The target was the alpha subunit of the 6-hydroxypseudooxynicotine dehydrogenase complex from Pseudomonadota, or possibly one domain of it: MKPAPFAYCRAGTLDEALDALRTHGADARVLAGGQSLVAMLNMRLARPQVLVDIMRIGALAEVRHAGGQLRIGAGVRQAALLARPGLAGEAPLLGLALPWVGHYQTRARGTVCGSVAHADPSAEIPLCLLALDGAVHLRSAAGARVIGAADFFLGTMQTARRDDELIEAVSLPDALSGRRCGFAEIGRRHGDFAIVAAAAVATADGVRLAIGGVADRPVLRLLPRIGGTALDDALNDIAWSLDARADFHADARYRRDLVRHLGRQVIGEALA

The starting binder was a 112-residue nanobody: EVQLVESGGGLVQAGGSLRLSCVASGITIDEVSMAWYRQPPGNERDWVATISHRVTVAADSVKGRFTVSRDNAKNTLYLQMNSLEPEDTATYYCWDMAHGIWGQGTLVTVSS

Backbone model:
């Protein structure tokens, strides 16, 4: 089956990309990394008039520290971020999670912001952005805005991004830089989407626990520094809150068990 | 032609130990997630433990007593069961989570 026809725009500057999005609106798609494009063309699920390729925009390929934030530009590839020498001090959670993203070829081609834009409920990078209290920097021809990760993911592959916006960068606050963390996931095989993924980041007052793969979006829970039975009770409440529509169905019980066990494991790693 | 063959079940007194084995063919077990389930007499099949890459997890009912592991050179999954209780009496199955293939099961009976 032949792919649907589309125009391809290789933007050399941010302004060129934003003008293309303004001009074509819902008929344009940002291309960063390109992995999902092949699947969409093969299934004829998307019919954009224009693909706007941002990978030649040098200003977007930066990782820089500014204004109390680590800013990761839209052109930064997952493998490049993982290879960054300072990452373990800046955002150790990403160092733990990125190796789980697909296979090497996926990480070499896919961008950090591209994963955030796709917003798969089982994806590792959106989960980490939420756990690290990160933010999404949106840009259009009309202006810029910043949305916290907690407000950005709205549902399965649904985000707060408007049709004329691109994700210019994501950012991570210095307040959580260097905090101890934990990450674990269970999937059917290496490189597959997780059935359950868990991330934890220690804070002064407790721990940030994020769970993916169960709800239609990553979900954050803030916990005090607790252990033993109190932690078990909290994790049980969390597990039921994420999968409330399934009482004793076997698949739902398994997912709740994974939430409790992975949650306990990553909190233990974060508070160790 | 994935095949999983469990062994190591039997009769054991409460407080005893057993090690179950699951030999796999047609897959490479370190490329997939593997799990142990058990089915007590007259009951549903319950999850026991999972090993996925470097992560292991076990159900609350067996935590601290059972350990899942694997030997990639032998393509074999293990379940080490310690401090066995009569409630652990069940048929134990290994599962290839990627292909949805079950073994034929091995019976464990724990006498009081």
């Amino acid at each position: 089956m032949k792919p649907a026809p589309f125009a391809y725009c290789r933007a050399g500057t941010l302004d060129e990309a934003l003008d293309a999005l303004r001009t074509h609106g819902a008929d344009a798609r940002v291309l960063a990394g390109g992995q999902s494009l092949v699947a969409m063309l093969n299934m004829r699920l998307a019919r954009p008039q224009v693909l706007v390729d941002i990978m030649r925009i040098g200003a977007l390929a930066e990782v820089r520290h500014a204004g109390g934030q680590l800013r990761i530009g839209a052109g930064v590839r997952q493998a490049a971020l993982l290879a960054r020498p300072g990452l373990a001090g800046e955002a150790p959670l990403l160092g733990l999670a990125l190796p789980w993203v697909g296979h090497y070829q996926t990480r070499a081609r896919g961008t950090v912001c591209g994963s955030v834009a796709h917003a798969d409920p089982s994806a590792e990078i959106p989960l980490c952005l939420l756990a690290l209290d990160g933010a999404v920097h949106l840009r259009s021809a009309a202006g810029a805005r910043v949305i916290g990760a907690a407000d950005f993911f709205l549902g399965t592959m649904q985000t707060a991004r408007r049709d004329d916006e691109l994700i210019e960068a994501v950012s991570l606050p210095d307040a959580l830089s260097g905090r101890r963390c934990g990450f674990a996931e269970i999937g059917r095989r290496h490189g597959d989407f997780a059935i359950v993924a868990a991330a934890a980041v220690a804070t002064a007052d407790g721990v940030r626990l994020a769970i993916g793969g169960v709800a239609d979006r990553p979900v954050l829970r803030l916990l005090p520094r607790i252990g033993g039975t109190a932690l078990d009770d909290a994790l049980n409440d969390i597990a039921w809150s994420l999968d409330a529509r399934a009482d004793f169905h076997a698949d739902a019980r398994y997912r709740r068990d994974l939430v409790r066990h992975l949650g306990r494991q990553v909190i233990g790693e974060a508070l160790a | 032609e994935v095949q999983l063959v469990e062994s190591g079940g039997g009769l054991v007194q409460a407080g005893g130990s057993l090690r179950l084995s699951c030999v796999a063919s047609g897959i490479t077990i370190d490329e997939v997630s593997m799990a142990w389930y058990r089915q007590p007499p007259g009951n549903e099949r319950d999850w026991v433990a999972t090993i996925s890459h470097r992560v292991t997890v076990a159900a609350d009912s067996v935590k601290g007593r059972f350990t899942v592991s694997r030997d990639n050179a032998k393509n074999t999954l293990y379940l080490q069961m310690n401090s066995l209780e009569p409630e652990d009496t069940a048929t134990y199955y290994c599962w290839d989570m990627a292909h949805g293939i079950w073994g034929q099961g091995t019976l464990v009976t724990v006498s009081s």

Numbering runs sequentially along each chain and follows no antibody scheme. The target site combined a strand around Ile186, a loop running through Gly187, Arg188, Arg189 and His190, and helical surfaces bearing Trp100, Tyr254, His261 and Leu262. The binder's CDR1 and CDR3 met the loop, while CDR2 covered the strand and nearby helices. In its framework, Trp47 lay against the helix bearing target Tyr254, and Asp46 and Asp60 formed salt bridges with target Arg253 and Arg264, respectively. All structures and binding changes were computed, not measured.

## Trial 1

Met97Gln replaced a CDR3 methionine that rested against target Tyr254. The mutation was expected to help, and the variant became the parent, the best design so far and the basis for further trials. Gln97 hydrogen-bonded to target Tyr254 and the Gly187 backbone and packed against Ile195 and Tyr254, while binder Trp95 also reached that tyrosine. Glutamine probably kept methionine's reach while satisfying polar partners.

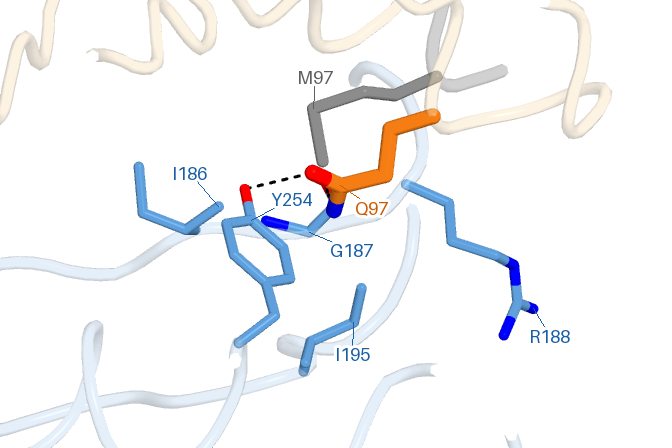
Met97Gln, with the old side chain gray, the new one orange, and target residues including Gly187, Ile195 and Tyr254 blue. Here and below, any dashes link polar atoms that lie close in one sampled model; only those that persist from model to model count as bonds in the text.

## Trial 2

Ser33Tyr/Ser52His/His53Thr altered CDR1 and CDR2. Ser33 had hydrogen-bonded to the target backbone at Gly187 and Arg188, Ser52 had touched target Ile186, and His53 had met target Trp100 and His190. The combination was expected to hurt badly. No reliable binding pose emerged; crowding at positions 33 and 52 was plausible, but no mutation could be singled out.

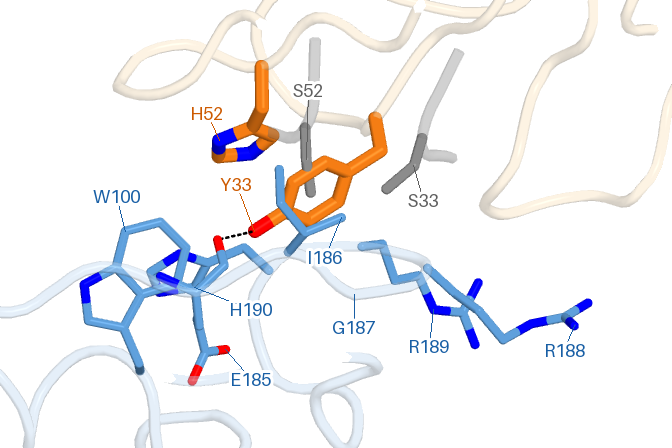
Ser33Tyr/Ser52His beside target Trp100 and residues Glu185 to His190.

## Trial 3

Val32Lys changed a CDR1 valine that only grazed target Arg188 and Arg189. It was expected to hurt severely. The binder could not be placed with confidence, perhaps because a long, positive side chain was poorly tolerated beside the arginines.

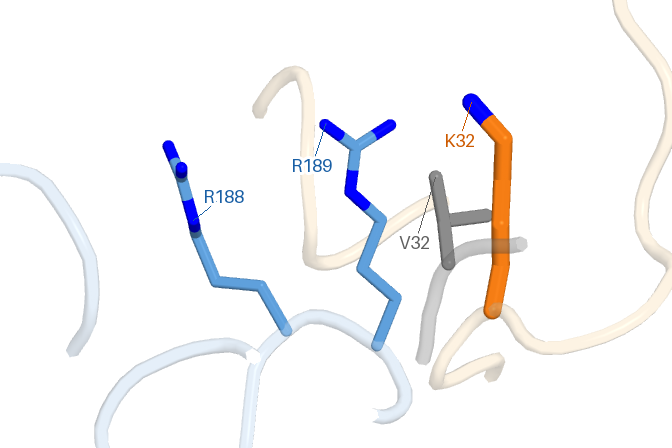
Val32Lys near target Arg188 and Arg189.

## Trial 4

Val32Tyr put an aromatic ring in place of the same lightly engaged valine. This was expected to hurt. Tyr32 did pack against target Arg189, suggesting that the cost of fitting a larger residue outweighed the added contact.

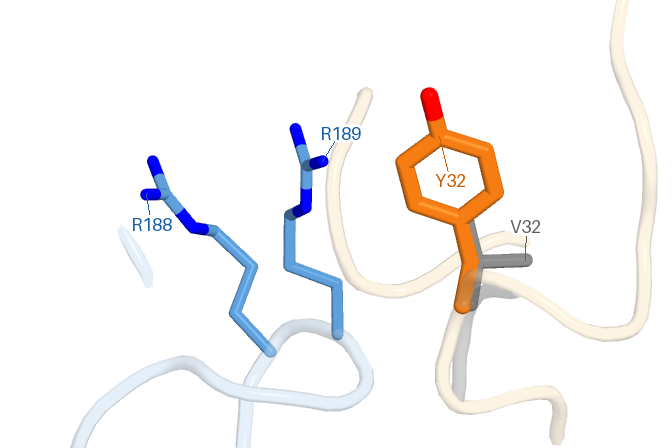
Val32Tyr near target Arg188 and Arg189.

## Trial 5

Gln97Asn shortened the side chain that linked target Gly187 and Tyr254 and touched Ile195. The shorter amide was expected to hurt greatly. The pose became uncertain, possibly because asparagine, with one less methylene, could not reach the same partners.

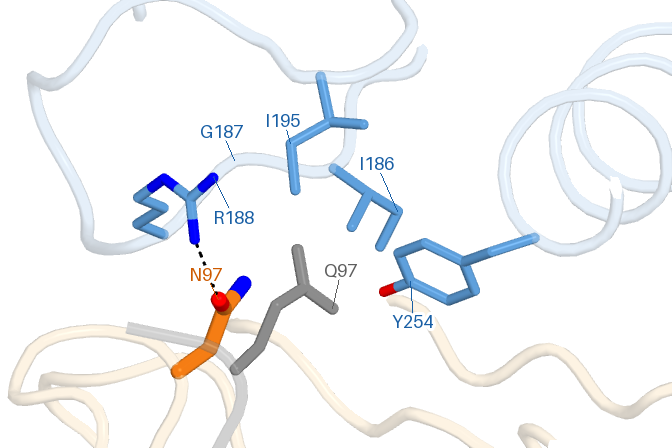
Gln97Asn with target Gly187, Ile195 and Tyr254.

## Trial 6

Val57Leu enlarged a CDR2 residue lying against target His261 and Leu262. Expected to help, it was carried forward. Leu57 kept those contacts and reached target Ile186, probably filling nonpolar space between helix and strand. Nearby, binder Arg54 replaced His53 against target Trp100, and binder Ser52 eased away from target Ile186.

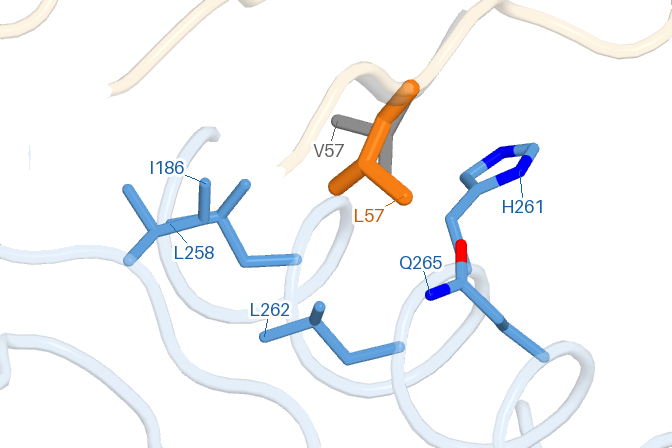
Val57Leu among target Ile186, His261 and Leu262.

## Trial 7

Gln97Leu exchanged the amide bonded to target Gly187 and Tyr254 for a hydrocarbon. Relative to the parent, this was expected to hurt. Leu97 still lay against target Tyr254 and made a backbone hydrogen bond to Arg188, but these apparently did not make up for glutamine's side-chain bonds.

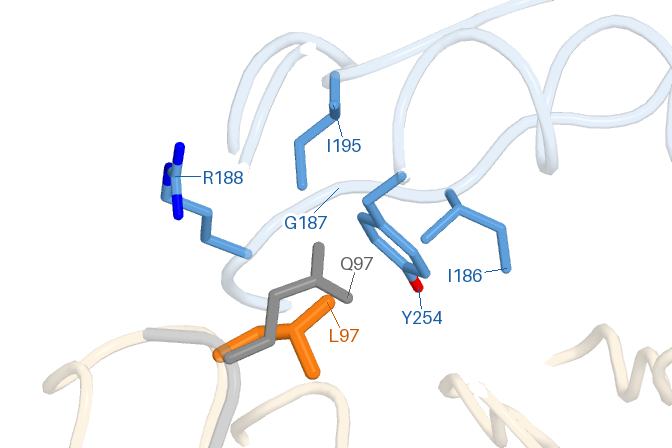
Gln97Leu with target Gly187, Arg188 and Tyr254.

## Trial 8

Thr50Val replaced a CDR2 threonine that packed against target Ile186 and hydrogen-bonded to Tyr254. The swap was expected to hurt. Val50 only brushed those residues, although binder Trp47 gained a hydrogen bond to target Asp257 and binder Asp60 a salt bridge to target Arg260. Since valine and threonine are similar in shape, the missing hydroxyl was the likely cause.

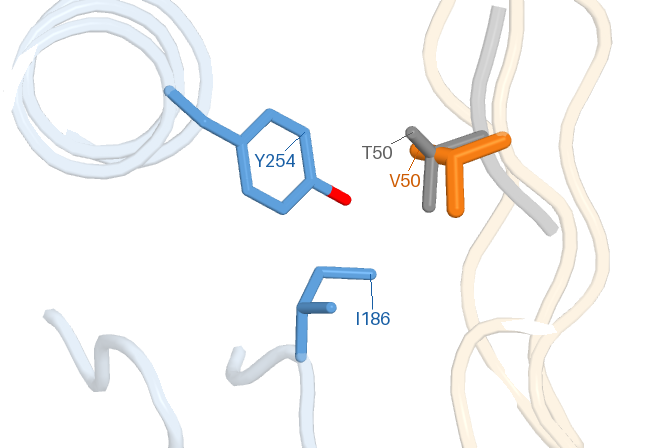
Thr50Val beside target Ile186 and Tyr254.

## Trial 9

Leu57Glu introduced an acid where leucine had contacted target Ile186, His261 and Leu262. It was expected to hurt by a wide margin. No dependable pose remained, consistent with the cost of burying a charge among largely nonpolar neighbors.

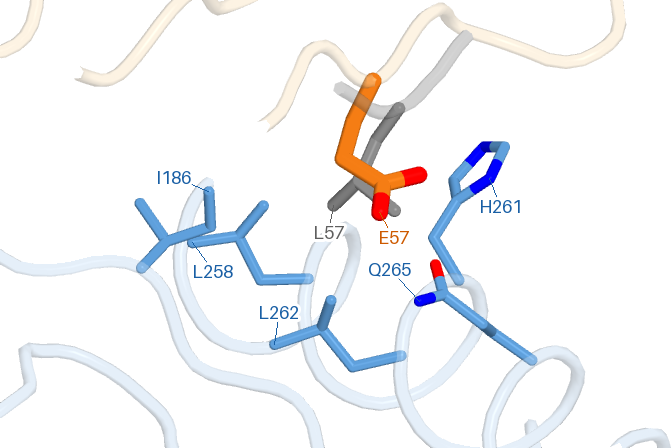
Leu57Glu among target Ile186, His261 and Leu262.

## Trial 10

Ser33Gln/Trp95Val/Ala98Asp changed the serine bonded to the target loop's backbone, the tryptophan on target Tyr254, and the alanine against target Arg188 and Arg189. Together they were expected to hurt heavily. The interface could not be modelled confidently. Aspartate might have complemented the arginines, but its effect was inseparable from possible crowding at position 33 and lost packing at 95.

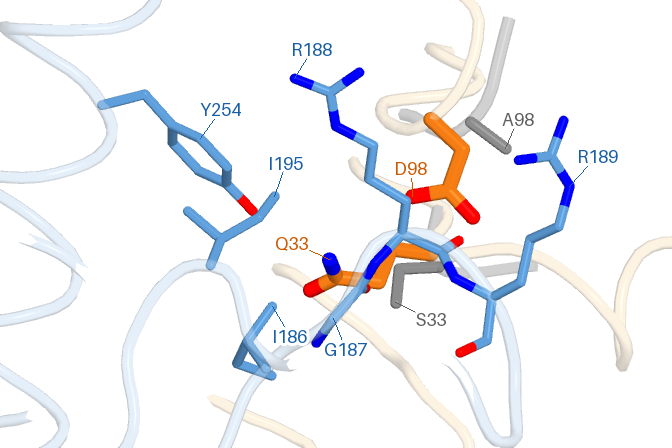
Ser33Gln/Ala98Asp laid onto the parent's pose, with target Gly187, Arg188, Arg189 and Tyr254.

## Trial 11

Gly100Asn added a side chain at a CDR3 position with no persistent target contact. The mutation was expected to help and joined the parent. Asn100 made no lasting contact either, so the contacts did not explain the gain.

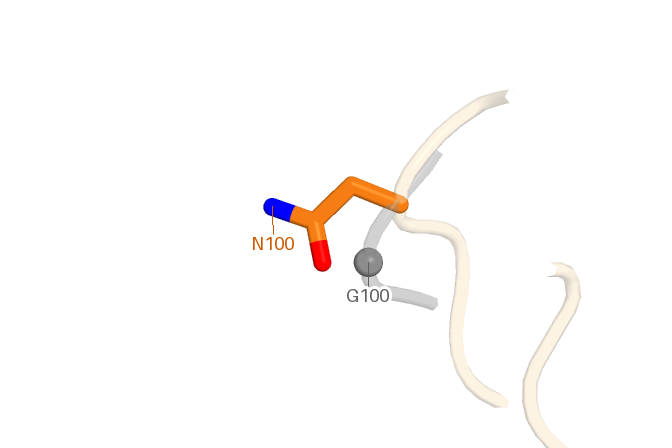
Gly100Asn, with no target residue close enough to be drawn.

## Trial 12

Thr50Val was tried on the updated parent, where threonine still touched target Ile186 and bonded to Tyr254. Again it was expected to hurt. This time valine kept the packing against target Ile186, pointing more clearly to the lost hydrogen bond as the reason.

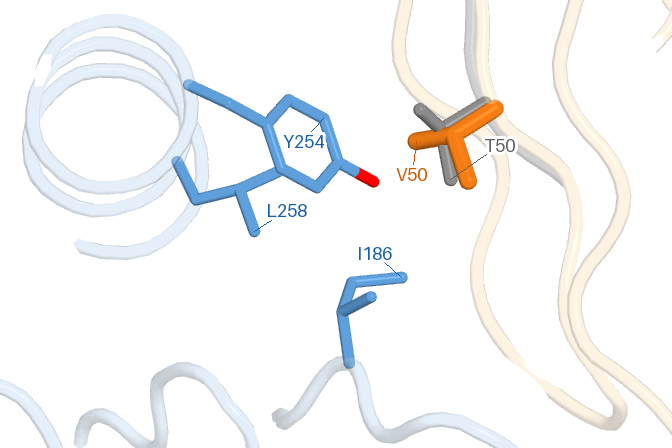
Thr50Val with target Ile186, Tyr254 and Leu258.

## Trial 13

Ser33Ala/Arg54Lys/Leu57Asn replaced the serine bonded to target Gly187 and Arg188, the arginine on target Trp100, and the leucine against target His261 and Leu262. The set was expected to hurt sharply. The binder's placement was unresolved. Removing the hydroxyl at 33 or making 57 polar could have contributed, but the effects were not separated.

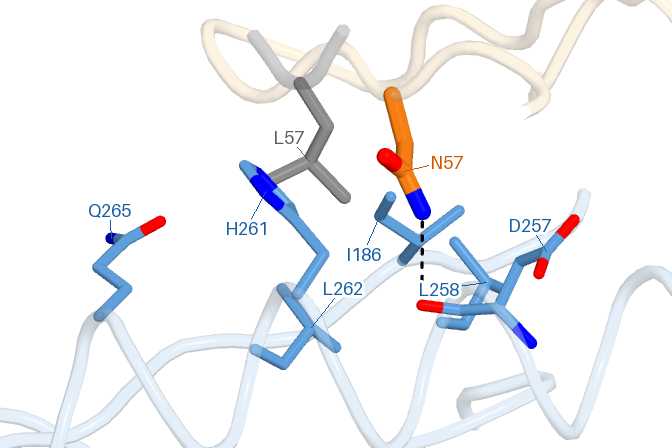
Leu57Asn among target Ile186, His261 and Leu262.

## Trial 14

Val55Ile/Trp95Tyr/His99Val altered residues that, respectively, packed against target Ile186, rested on Tyr254 and skimmed Arg189. These mutations were jointly expected to hurt. Ile55 added contact with target Trp100, but Tyr95 had no stable partner and Val99 only grazed the target arginines. Lost packing between position 95 and target Tyr254 was one possible cause.

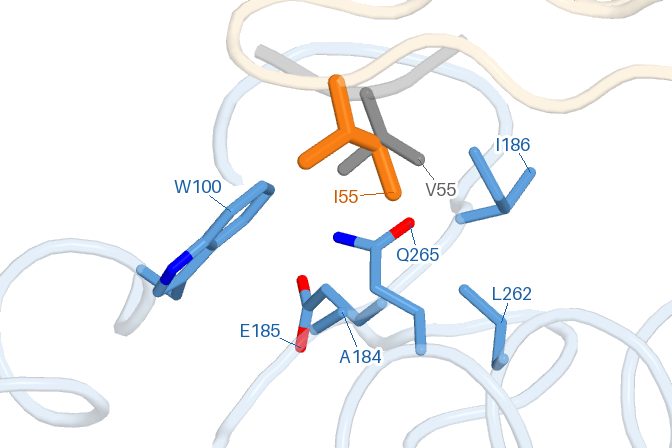
Val55Ile near target Trp100, Ala184 and Ile186.

## Trial 15

Ser33Thr/Ser52Gly/His99Asn changed the serine bonded to the target loop, a serine glancing off target Glu185 and Ile186, and the histidine near target Arg189. The variant was expected to help and became the parent. Thr33 preserved the bonds to the target backbone, and Gly52 made little contact. Asn99 hydrogen-bonded to target Arg189, as did binder His53 to target His190. Closer polar pairing with the loop probably contributed, though no single mutation could be credited.

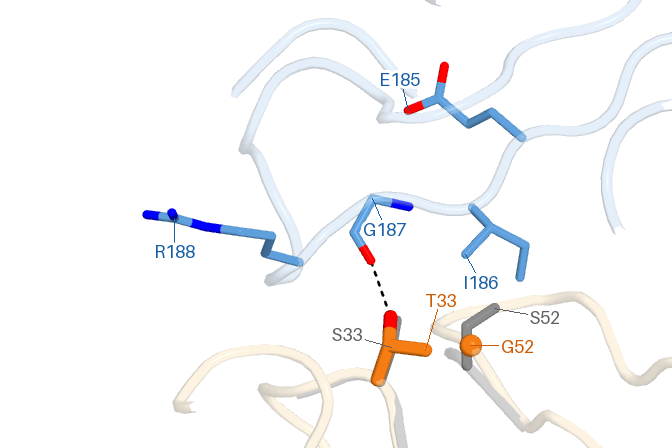
Ser33Thr/Ser52Gly along target residues Glu185 to Arg188.

## Trial 16

His53Tyr/Gln97Leu/Asn99His replaced the hydrogen-bond partners of target His190, of Gly187 and Tyr254, and of Arg189, respectively. The combination was expected to hurt. Tyr53 packed against target Trp100 and His190, and Leu97 against target Tyr254, but those hydrogen bonds disappeared. Their loss was the likely reason, in keeping with the result for Gln97Leu alone.

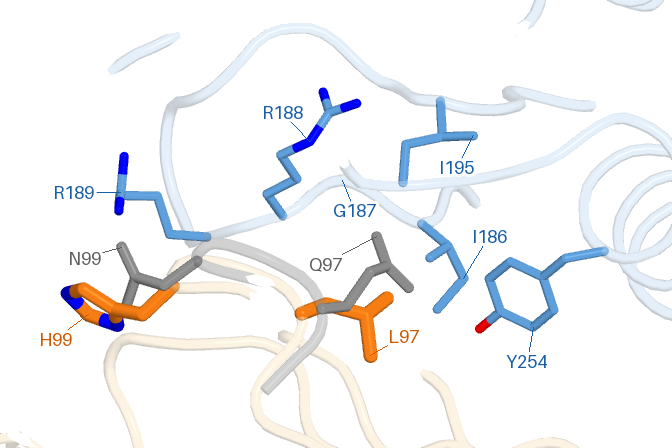
Gln97Leu/Asn99His with target Gly187, Arg189 and Tyr254.

## Final design and target preferences

The best design came from trial 15: EVQLVESGGGLVQAGGSLRLSCVASGITIDEVTMAWYRQPPGNERDWVATIGHRVTLAADSVKGRFTVSRDNAKNTLYLQMNSLEPEDTATYYCWDQANNIWGQGTLVTVSS

It carried Ser33Thr/Ser52Gly/Val57Leu/Met97Gln/His99Asn/Gly100Asn. Together these mutations were expected to help greatly relative to the start, and the interface was predicted with confidence.

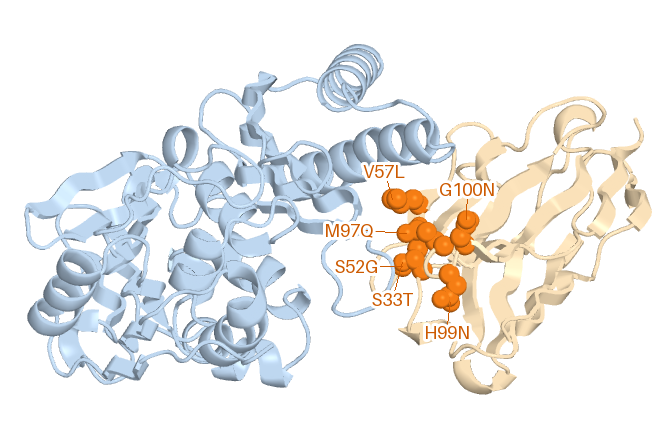
The final complex, with the target pale blue, the binder pale orange and the side chains that differ from the start as orange spheres.

The predictions favored precisely placed, neutral hydrogen-bonding groups facing the target loop and Tyr254. The clearest cases were binder Gln97, preferred to methionine, leucine and asparagine, and Thr50, preferred to valine. A small hydroxyl residue at 33 and asparagine at 99 also suited the loop, though these positions were only changed in combinations. Binder Asn100 was favored without an evident contact.

Beside this polar region, the predictions favored nonpolar packing, notably binder Leu57 against target Ile186, His261 and Leu262. Binder Trp47, Val55 and Trp95 supplied further packing, and Asp46 paired with target Arg253, although none was tested alone. The predictions argued against lysine or tyrosine at binder position 32, an acid at 57, and giving up the side-chain hydrogen bonds at 50 and 97 for hydrophobic contact.